# Mutating a minibinder against a Halomarina DUF7344 protein

The target is a DUF7344 domain-containing protein from Halomarina. Its binding site centers on a helix with exposed valine, tyrosine and histidine side chains, bordered by arginines and a nearby loop.

Target sequence: MTHTSNAATSTARDPETLPLSVAYDLVRDSSRREVVRLLSAHPGPWTVSSLATELAATEAEADAAAVVDEDPHTRAAVRLYHCHLPRFADADVVTFDAETGTVAPGEFLPSLLPLV

The binder is a helical miniprotein of 69 residues.

Starting sequence: DEEEEDEEYRRALRIYRLIARAVKKLGVKISEQKILENVYRILKLAFGRDEDDIEFSVFAFIALLEALQ

Folding the sequences together gives this model.
């Protein structure tokens, strides 16, 4: 399968850039910064589970006071699936297939890397 | 925006815990991926209900999922 760059007509959004306000909002969270680093260094294959394992290992999910007996992998997996990955996908930073839990770099992942 | 994100996360985590307890009590084999998919559906069914009603709904839902396997 060949990759072809198409000159598609843009509407209100420029496909070559991610708005800075969106970018800064996405990188505000330390776990989201770590996801950007992981995917940029190792494009795949990733799942919610394998990303959650990496985030738990770095302990980037530091909300332990609210959920003392919940393991870090579970906290990371829930947050990735329901919070982080949908936000990244909406901004085309990742592709996220919620049915399979698979995650891959999206068009604008390189735009975030310098900010993390 | 951050308050909404945190609240969404807390709700999702609460439902995940209820599902995990039900799975353990019923001895059902269910994947993490399937649990994650169904957290949001259960939240919508339980909207505006107290904790005991949510737990019952989760138990019934997991029993149904086992029956469909």

Every structure and outcome here reflects a computational prediction of the interface rather than a laboratory measurement. Each step mutates the current lead, the best design so far, and is judged against it.

## Step 1: Y16Q

Binder Y16, in the first helix, rests against target T74 and V78. Can a flexible, polar glutamine take its place?

Y16Q is a large predicted loss and is dropped. The binder can no longer be placed reliably on the target, which suggests that glutamine is a poor substitute for the broad tyrosine side chain.

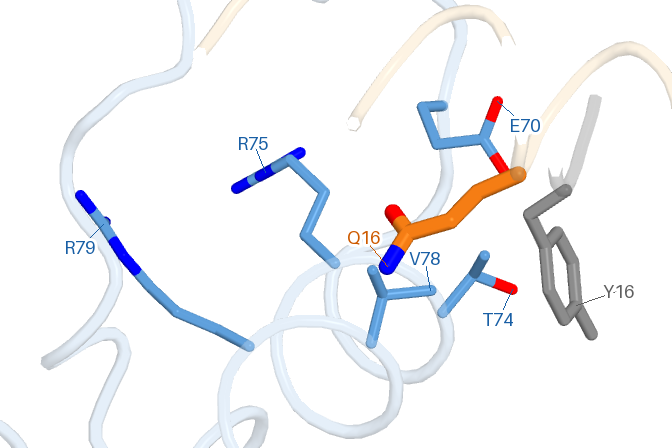
Y16Q overlaid on the earlier pose near target T74 and V78, with the old side chain gray, the new one orange and target residues blue. Throughout, dashed lines are the polar contacts of just the one model drawn; a bond that most other predictions lack is treated as absent in the text.

## Step 2: Y16F

What if binder Y16 keeps its ring against target T74 and V78 and gives up only its hydroxyl?

Y16F scores far below the current lead, with no dependable binding arrangement. A ring alone is apparently insufficient, although tyrosine's contacts do not explain why the hydroxyl should matter.

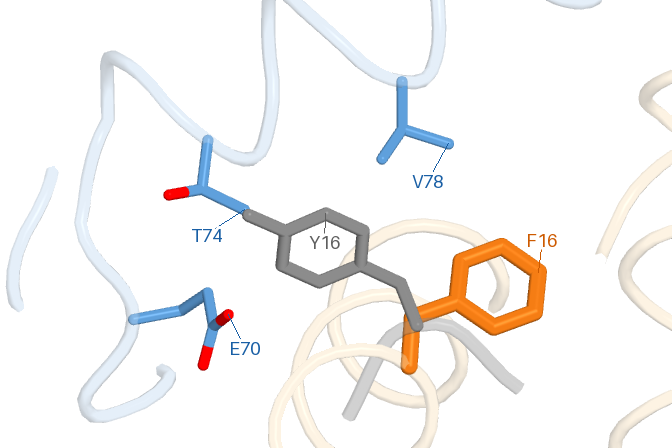
Y16F beside target E70, T74 and V78.

## Step 3: Y16P

Could proline's compact ring cover target T74 and V78 in place of binder Y16?

Y16P is expected to reduce affinity sharply, and the binder's placement becomes uncertain. Proline tends to disrupt helices, but glutamine and phenylalanine also fare badly, so losing tyrosine may be reason enough. Y16 stays.

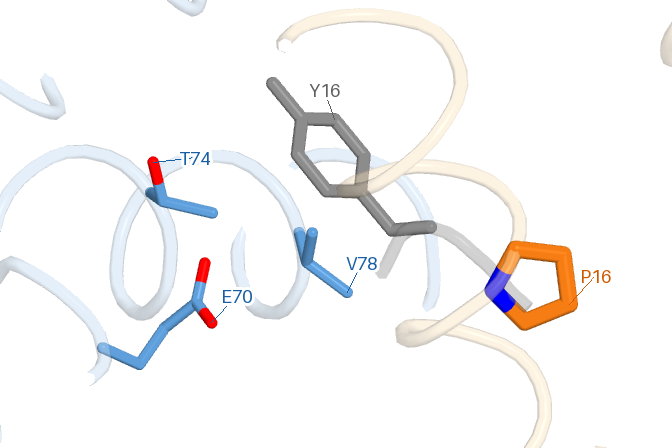
Y16P superimposed on the earlier pose, with target E70, T74 and V78.

## Step 4: Q33L

In the second helix, binder Q33 hydrogen-bonds to the backbone of target A98 and E99 and touches T100. How does leucine, similar in size but nonpolar, compare?

Q33L underperforms badly in silico and is set aside. No convincing complex emerges, plausibly because a leucine side chain cannot hydrogen-bond to the target's loop.

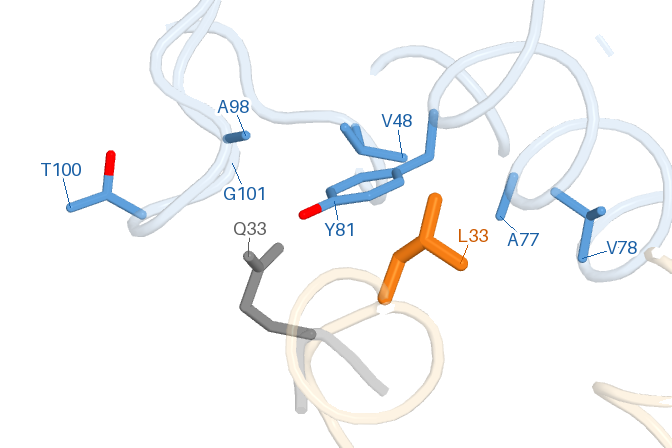
Q33L laid onto the earlier pose among target Y81, A98, T100 and G101.

## Step 5: E32D

Binder E32, also in the second helix, hydrogen-bonds to target S49 and H73. What happens with the same charge on a shorter side chain?

E32D is a predicted loss and leaves the docking uncertain, so E32 remains. Aspartate is one carbon shorter and may not reach both partners.

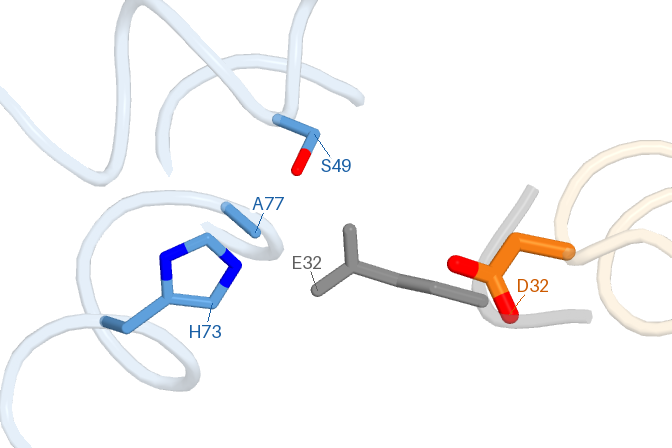
E32D overlaid on the earlier pose near target S49, H73 and A77.

## Step 6: L13V

Binder L13 reaches from the first helix to target E70 and V78. Will a smaller hydrophobic residue, valine, serve?

L13V is predicted to be very harmful, with no well-defined complex, and is discarded. Valine has less reach and is less suited to helices than leucine, and either could contribute.

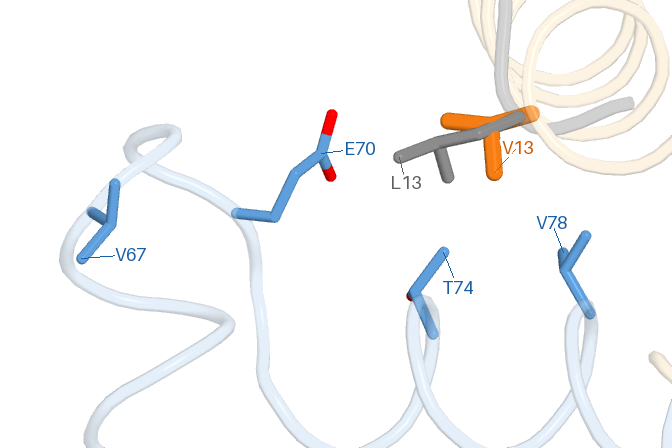
L13V with target V67, E70, T74 and V78.

## Step 7: L36K

Binder L36, in the second helix, nestles against target A77, V78 and Y81, while its backbone hydrogen-bonds to H82. How does lysine fare here?

L36K scores far below the current lead and is not kept. The binder has no reliable placement, probably because a charged group is costly to bury in this largely nonpolar patch.

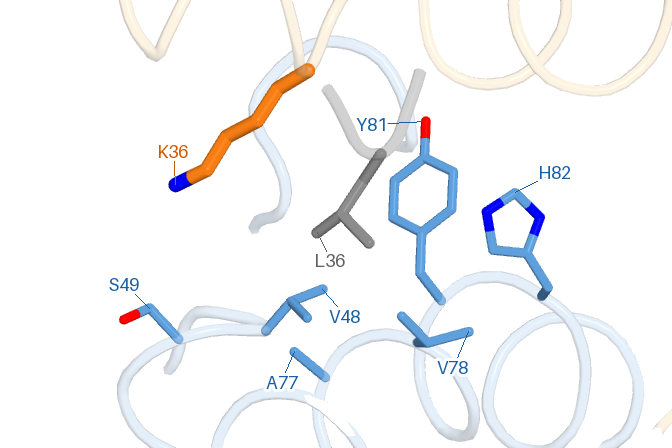
L36K superimposed on the earlier pose beside target A77, V78, Y81 and H82.

## Step 8: Y9D

Binder Y9, in the first helix, lies against target V78 and R79. Could a negatively charged aspartate suit that arginine?

Y9D is expected to reduce affinity, so Y9 stays. The modelled docking is uncertain, and any attraction to target R79 seems not to replace the ring's packing.

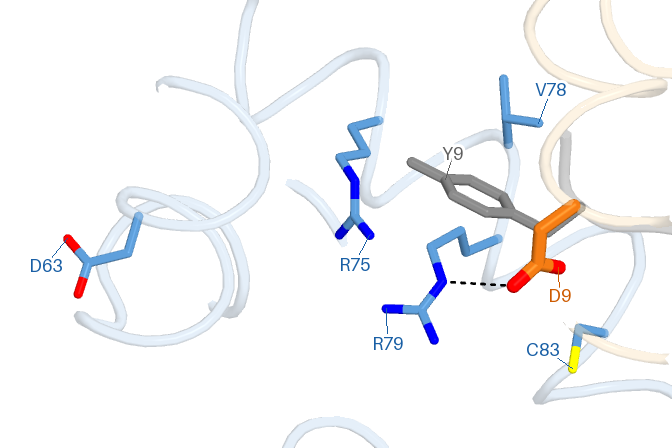
Y9D near target R75, V78, R79 and C83.

## Step 9: E8R

Binder E8, in the first helix, forms a salt bridge with target R87. What does reversing its charge do?

E8R is a predicted gain and becomes the current lead. R8 settles against target H82, and binder Y40 picks up target A98. Elsewhere, binder E5 is no longer close to the like-charged target D29, while binder E2 loses its salt bridge to target R28 and binder L13 leaves target E70. The new packing and reduced repulsion may outweigh the lost contacts.

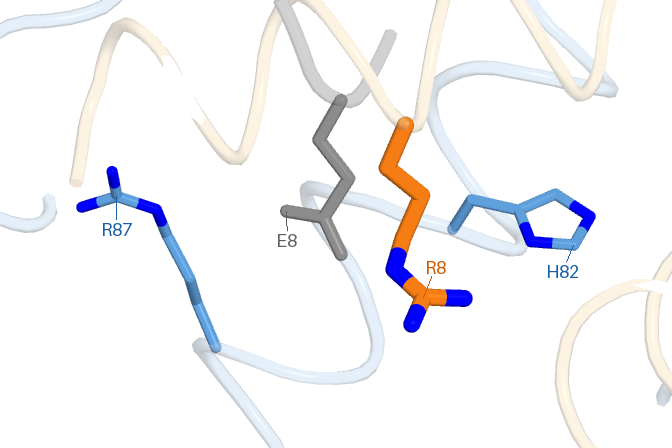
E8R beside target H82 and R87.

## Step 10: Y9R

With R8 in place, can an arginine next door take over binder Y9's contacts with target V78 and R79?

The result is a large predicted loss, without a trustworthy pose. Y9R removes the ring and puts a positive charge near target R79, both plausible penalties.

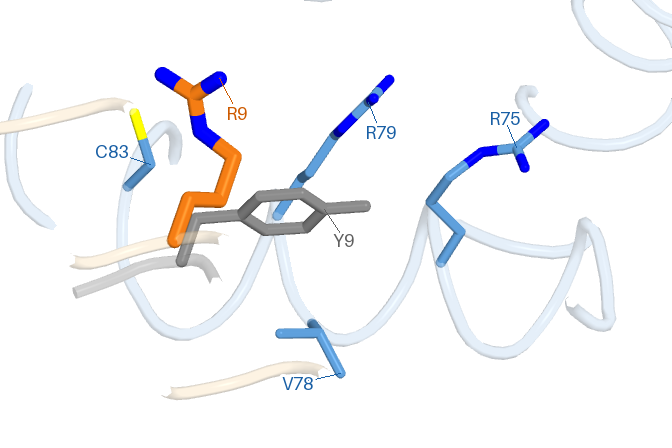
Y9R with target R75, V78, R79 and C83.

## Step 11: E5I

Binder E5, early in the first helix, touches target C83 and forms a salt bridge with R87. Is nonpolar isoleucine an option?

E5I underperforms severely in silico and is dropped. No clear binding arrangement remains, suggesting that the charge pairing matters, perhaps especially now that binder position 8 no longer supplies one.

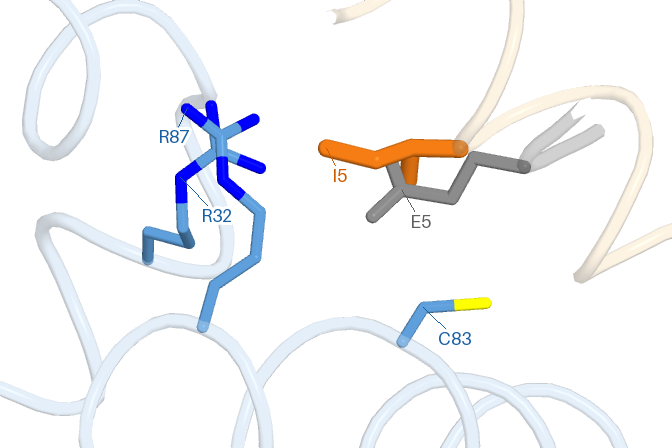
E5I near target R32, C83 and R87.

## Step 12: Y9H

Histidine offers a smaller, more polar aromatic ring. How does it compare with binder Y9 against target V78 and R79?

Y9H scores below the current lead. H9 still touches both residues, and binder Q33, L36 and V39 gain contacts, but binder Y40 loses target Y81 and A98. Together with aspartate and arginine, this suggests that tyrosine's larger ring fits the position best.

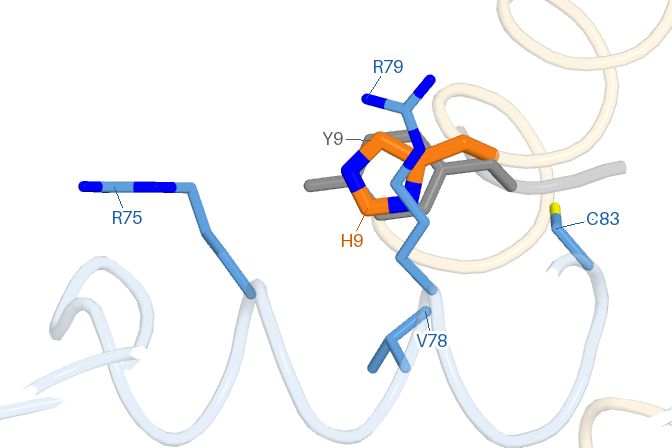
Y9H beside target R75, V78, R79 and C83.

## Step 13: Y40M

Binder Y40, in the second helix, now leans on target Y81, H82 and A98. What changes with a flexible methionine?

Y40M is predicted to be harmless but no improvement, so Y40 stays. M40 keeps target Y81 and H82 and loses A98, while binder Q33 bonds to the A98 backbone and binder V39 touches H82. Hydrophobic bulk seems able to do much of the ring's job.

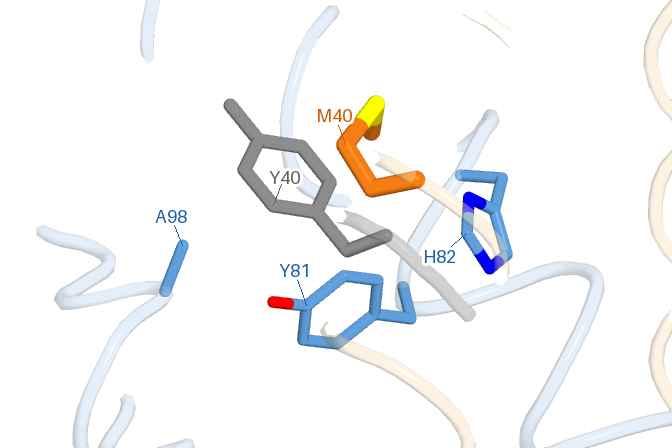
Y40M with target Y81, H82 and A98.

## Step 14: D53A

Binder D53 sits in the third helix and has no persistent contact with the target. Does changing it to alanine matter?

D53A is a large predicted gain and joins E8R in the current lead. A53 makes no lasting contact either, but binder Q33 gains hydrogen bonds to the backbone of target S49 and G101, and binder K44 pairs with target E99. Binder Y40 loses target H82.

The effect appears indirect, and the contacts do not establish its cause. Removing aspartate may steady the third helix or ease an unfavorable charge interaction.

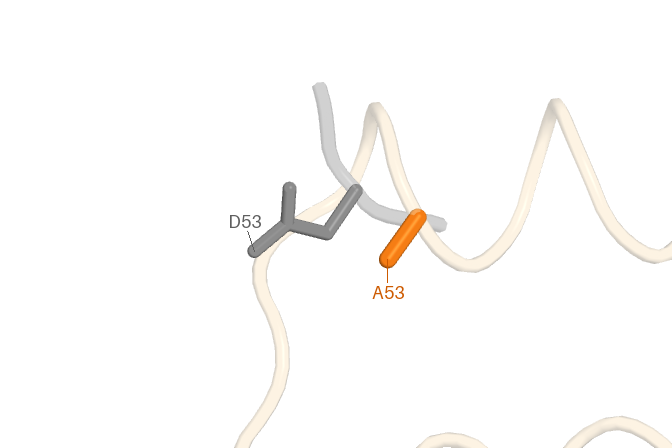
D53A, with no target residue near enough to be drawn.

## Step 15: Y40K

In the current lead, binder Y40 touches target Y81 and A98. Would lysine suit this spot near the acidic target E99?

Y40K is predicted to be harmful and is not carried forward. K40 touches only target Y81. Binder R21 gains a salt bridge to target D69, but binder E32 loses its packing against target H73 and binder Q33 changes backbone partners. Since methionine gives up target A98 without penalty, lysine's charge is the likelier problem.

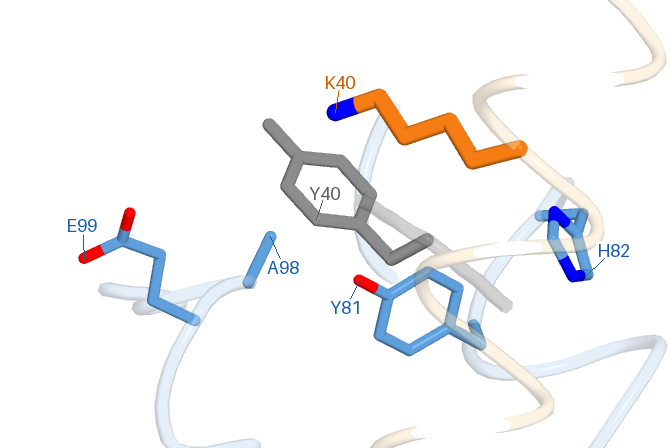
Y40K near target Y81, H82, A98 and E99.

## Step 16: Q33L

Binder Q33 now touches target T47 and hydrogen-bonds to the backbone of S49, T100 and G101. How does leucine do in this altered setting?

Q33L is again expected to reduce affinity greatly, and no reliable complex results. Glutamine's partners have changed since step 4, but its hydrogen-bonding amide appears to matter in both settings.

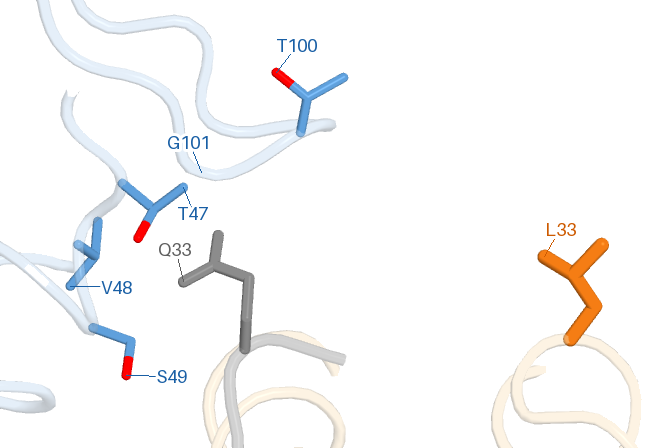
Q33L overlaid on the earlier pose among target T47, S49, T100 and G101.

## Step 17: E5H

Binder E5 still contacts target C83 and pairs with R87. Can histidine, polar but mostly uncharged, fill that role?

E5H scores far below the current lead, and its docking is unresolved. With both a nonpolar and a polar replacement faring badly, the negative charge is probably what counts.

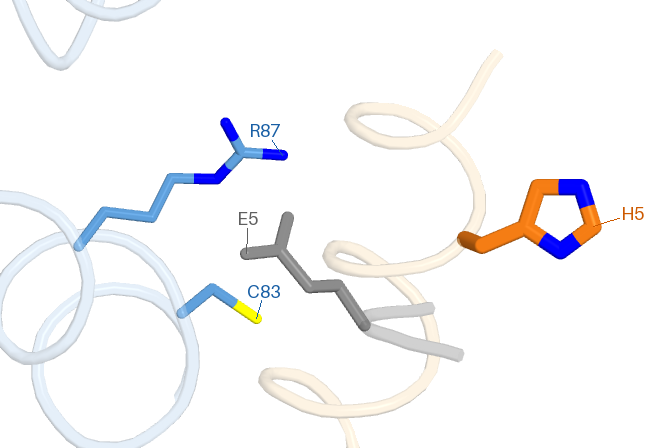
E5H laid onto the earlier pose beside target C83 and R87.

## Step 18: E37R

Binder E37, in the second helix, rests against T100 in the target's loop. What follows from swapping it for arginine?

E37R is expected to enhance affinity and enters the current lead. R37 lies along target E99 and hydrogen-bonds to its backbone. Binder Q33 trades its backbone bonds for a hydrogen bond to target Y81 and contact with T100, and binder Y40 regains target H82. A long, positive hydrogen-bond donor probably suits this acidic loop better than glutamate does.

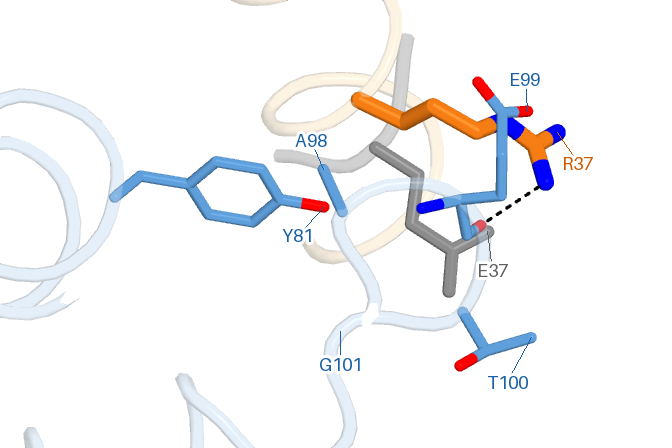
E37R with target Y81, A98, E99, T100 and G101.

## Step 19: A53S

Binder A53 has no regular partner on the target. Does adding a hydroxyl, by way of serine, make a difference?

A53S scores about level with the current lead, so alanine stays. S53 likewise makes no lasting contact. Because serine favors helices less than alanine does, the earlier gain may owe more to removing aspartate than to alanine itself.

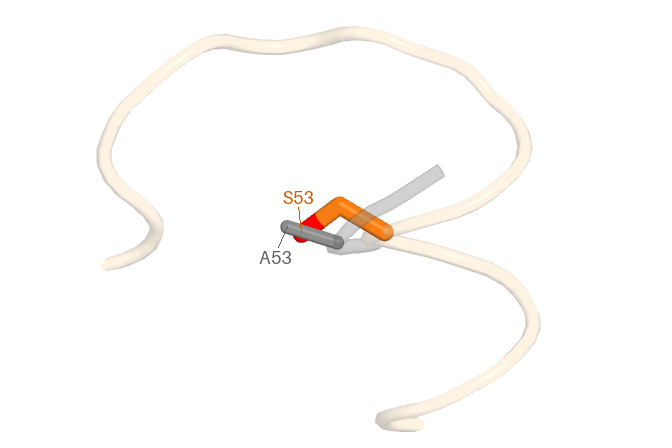
A53S, with no target residue close enough to appear.

## The resulting design

The best design carries E8R/E37R/D53A. It far outperforms the starting binder in silico, and its interface is predicted with confidence.

Final sequence: DEEEEDERYRRALRIYRLIARAVKKLGVKISEQKILRNVYRILKLAFGRDEDAIEFSVFAFIALLEALQ

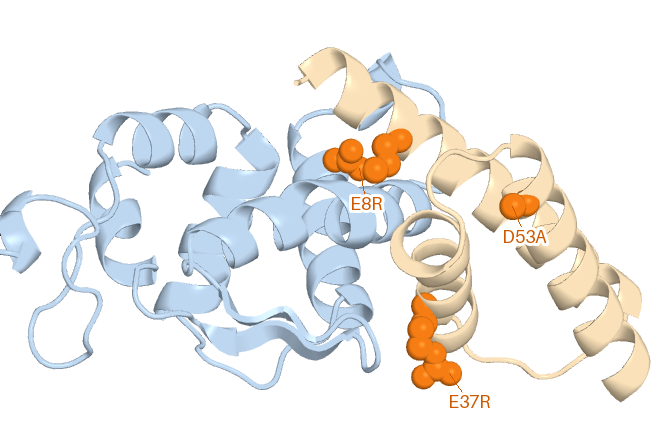
The final complex, with the target pale blue, the binder pale orange and the E8R/E37R/D53A side chains as orange spheres.

## What this target wants from a binder

The predictions favor a hydrophobic center around target V78, supplied by binder Y9, L13, Y16 and L36. Tyrosine is preferred at 9 and 16, even over phenylalanine at 16, and leucine at 13 and 36. Binder position 40 accepts tyrosine or methionine against target Y81 and H82.

Around that center, they favor well-matched polar side chains: glutamate at binder position 5 for target R87, glutamate at 32 to reach target S49 and H73, and glutamine at 33 for hydrogen bonding. Arginine is preferred to glutamate at binder positions 8 and 37, beside target H82 and E99 respectively. Away from the interface, a small neutral residue is favored over aspartate at binder position 53.

The predictions argue against putting charges at binder positions 9, 36 or 40, shortening L13 or E32, replacing Y16, and removing the charge of E5 or the amide of Q33.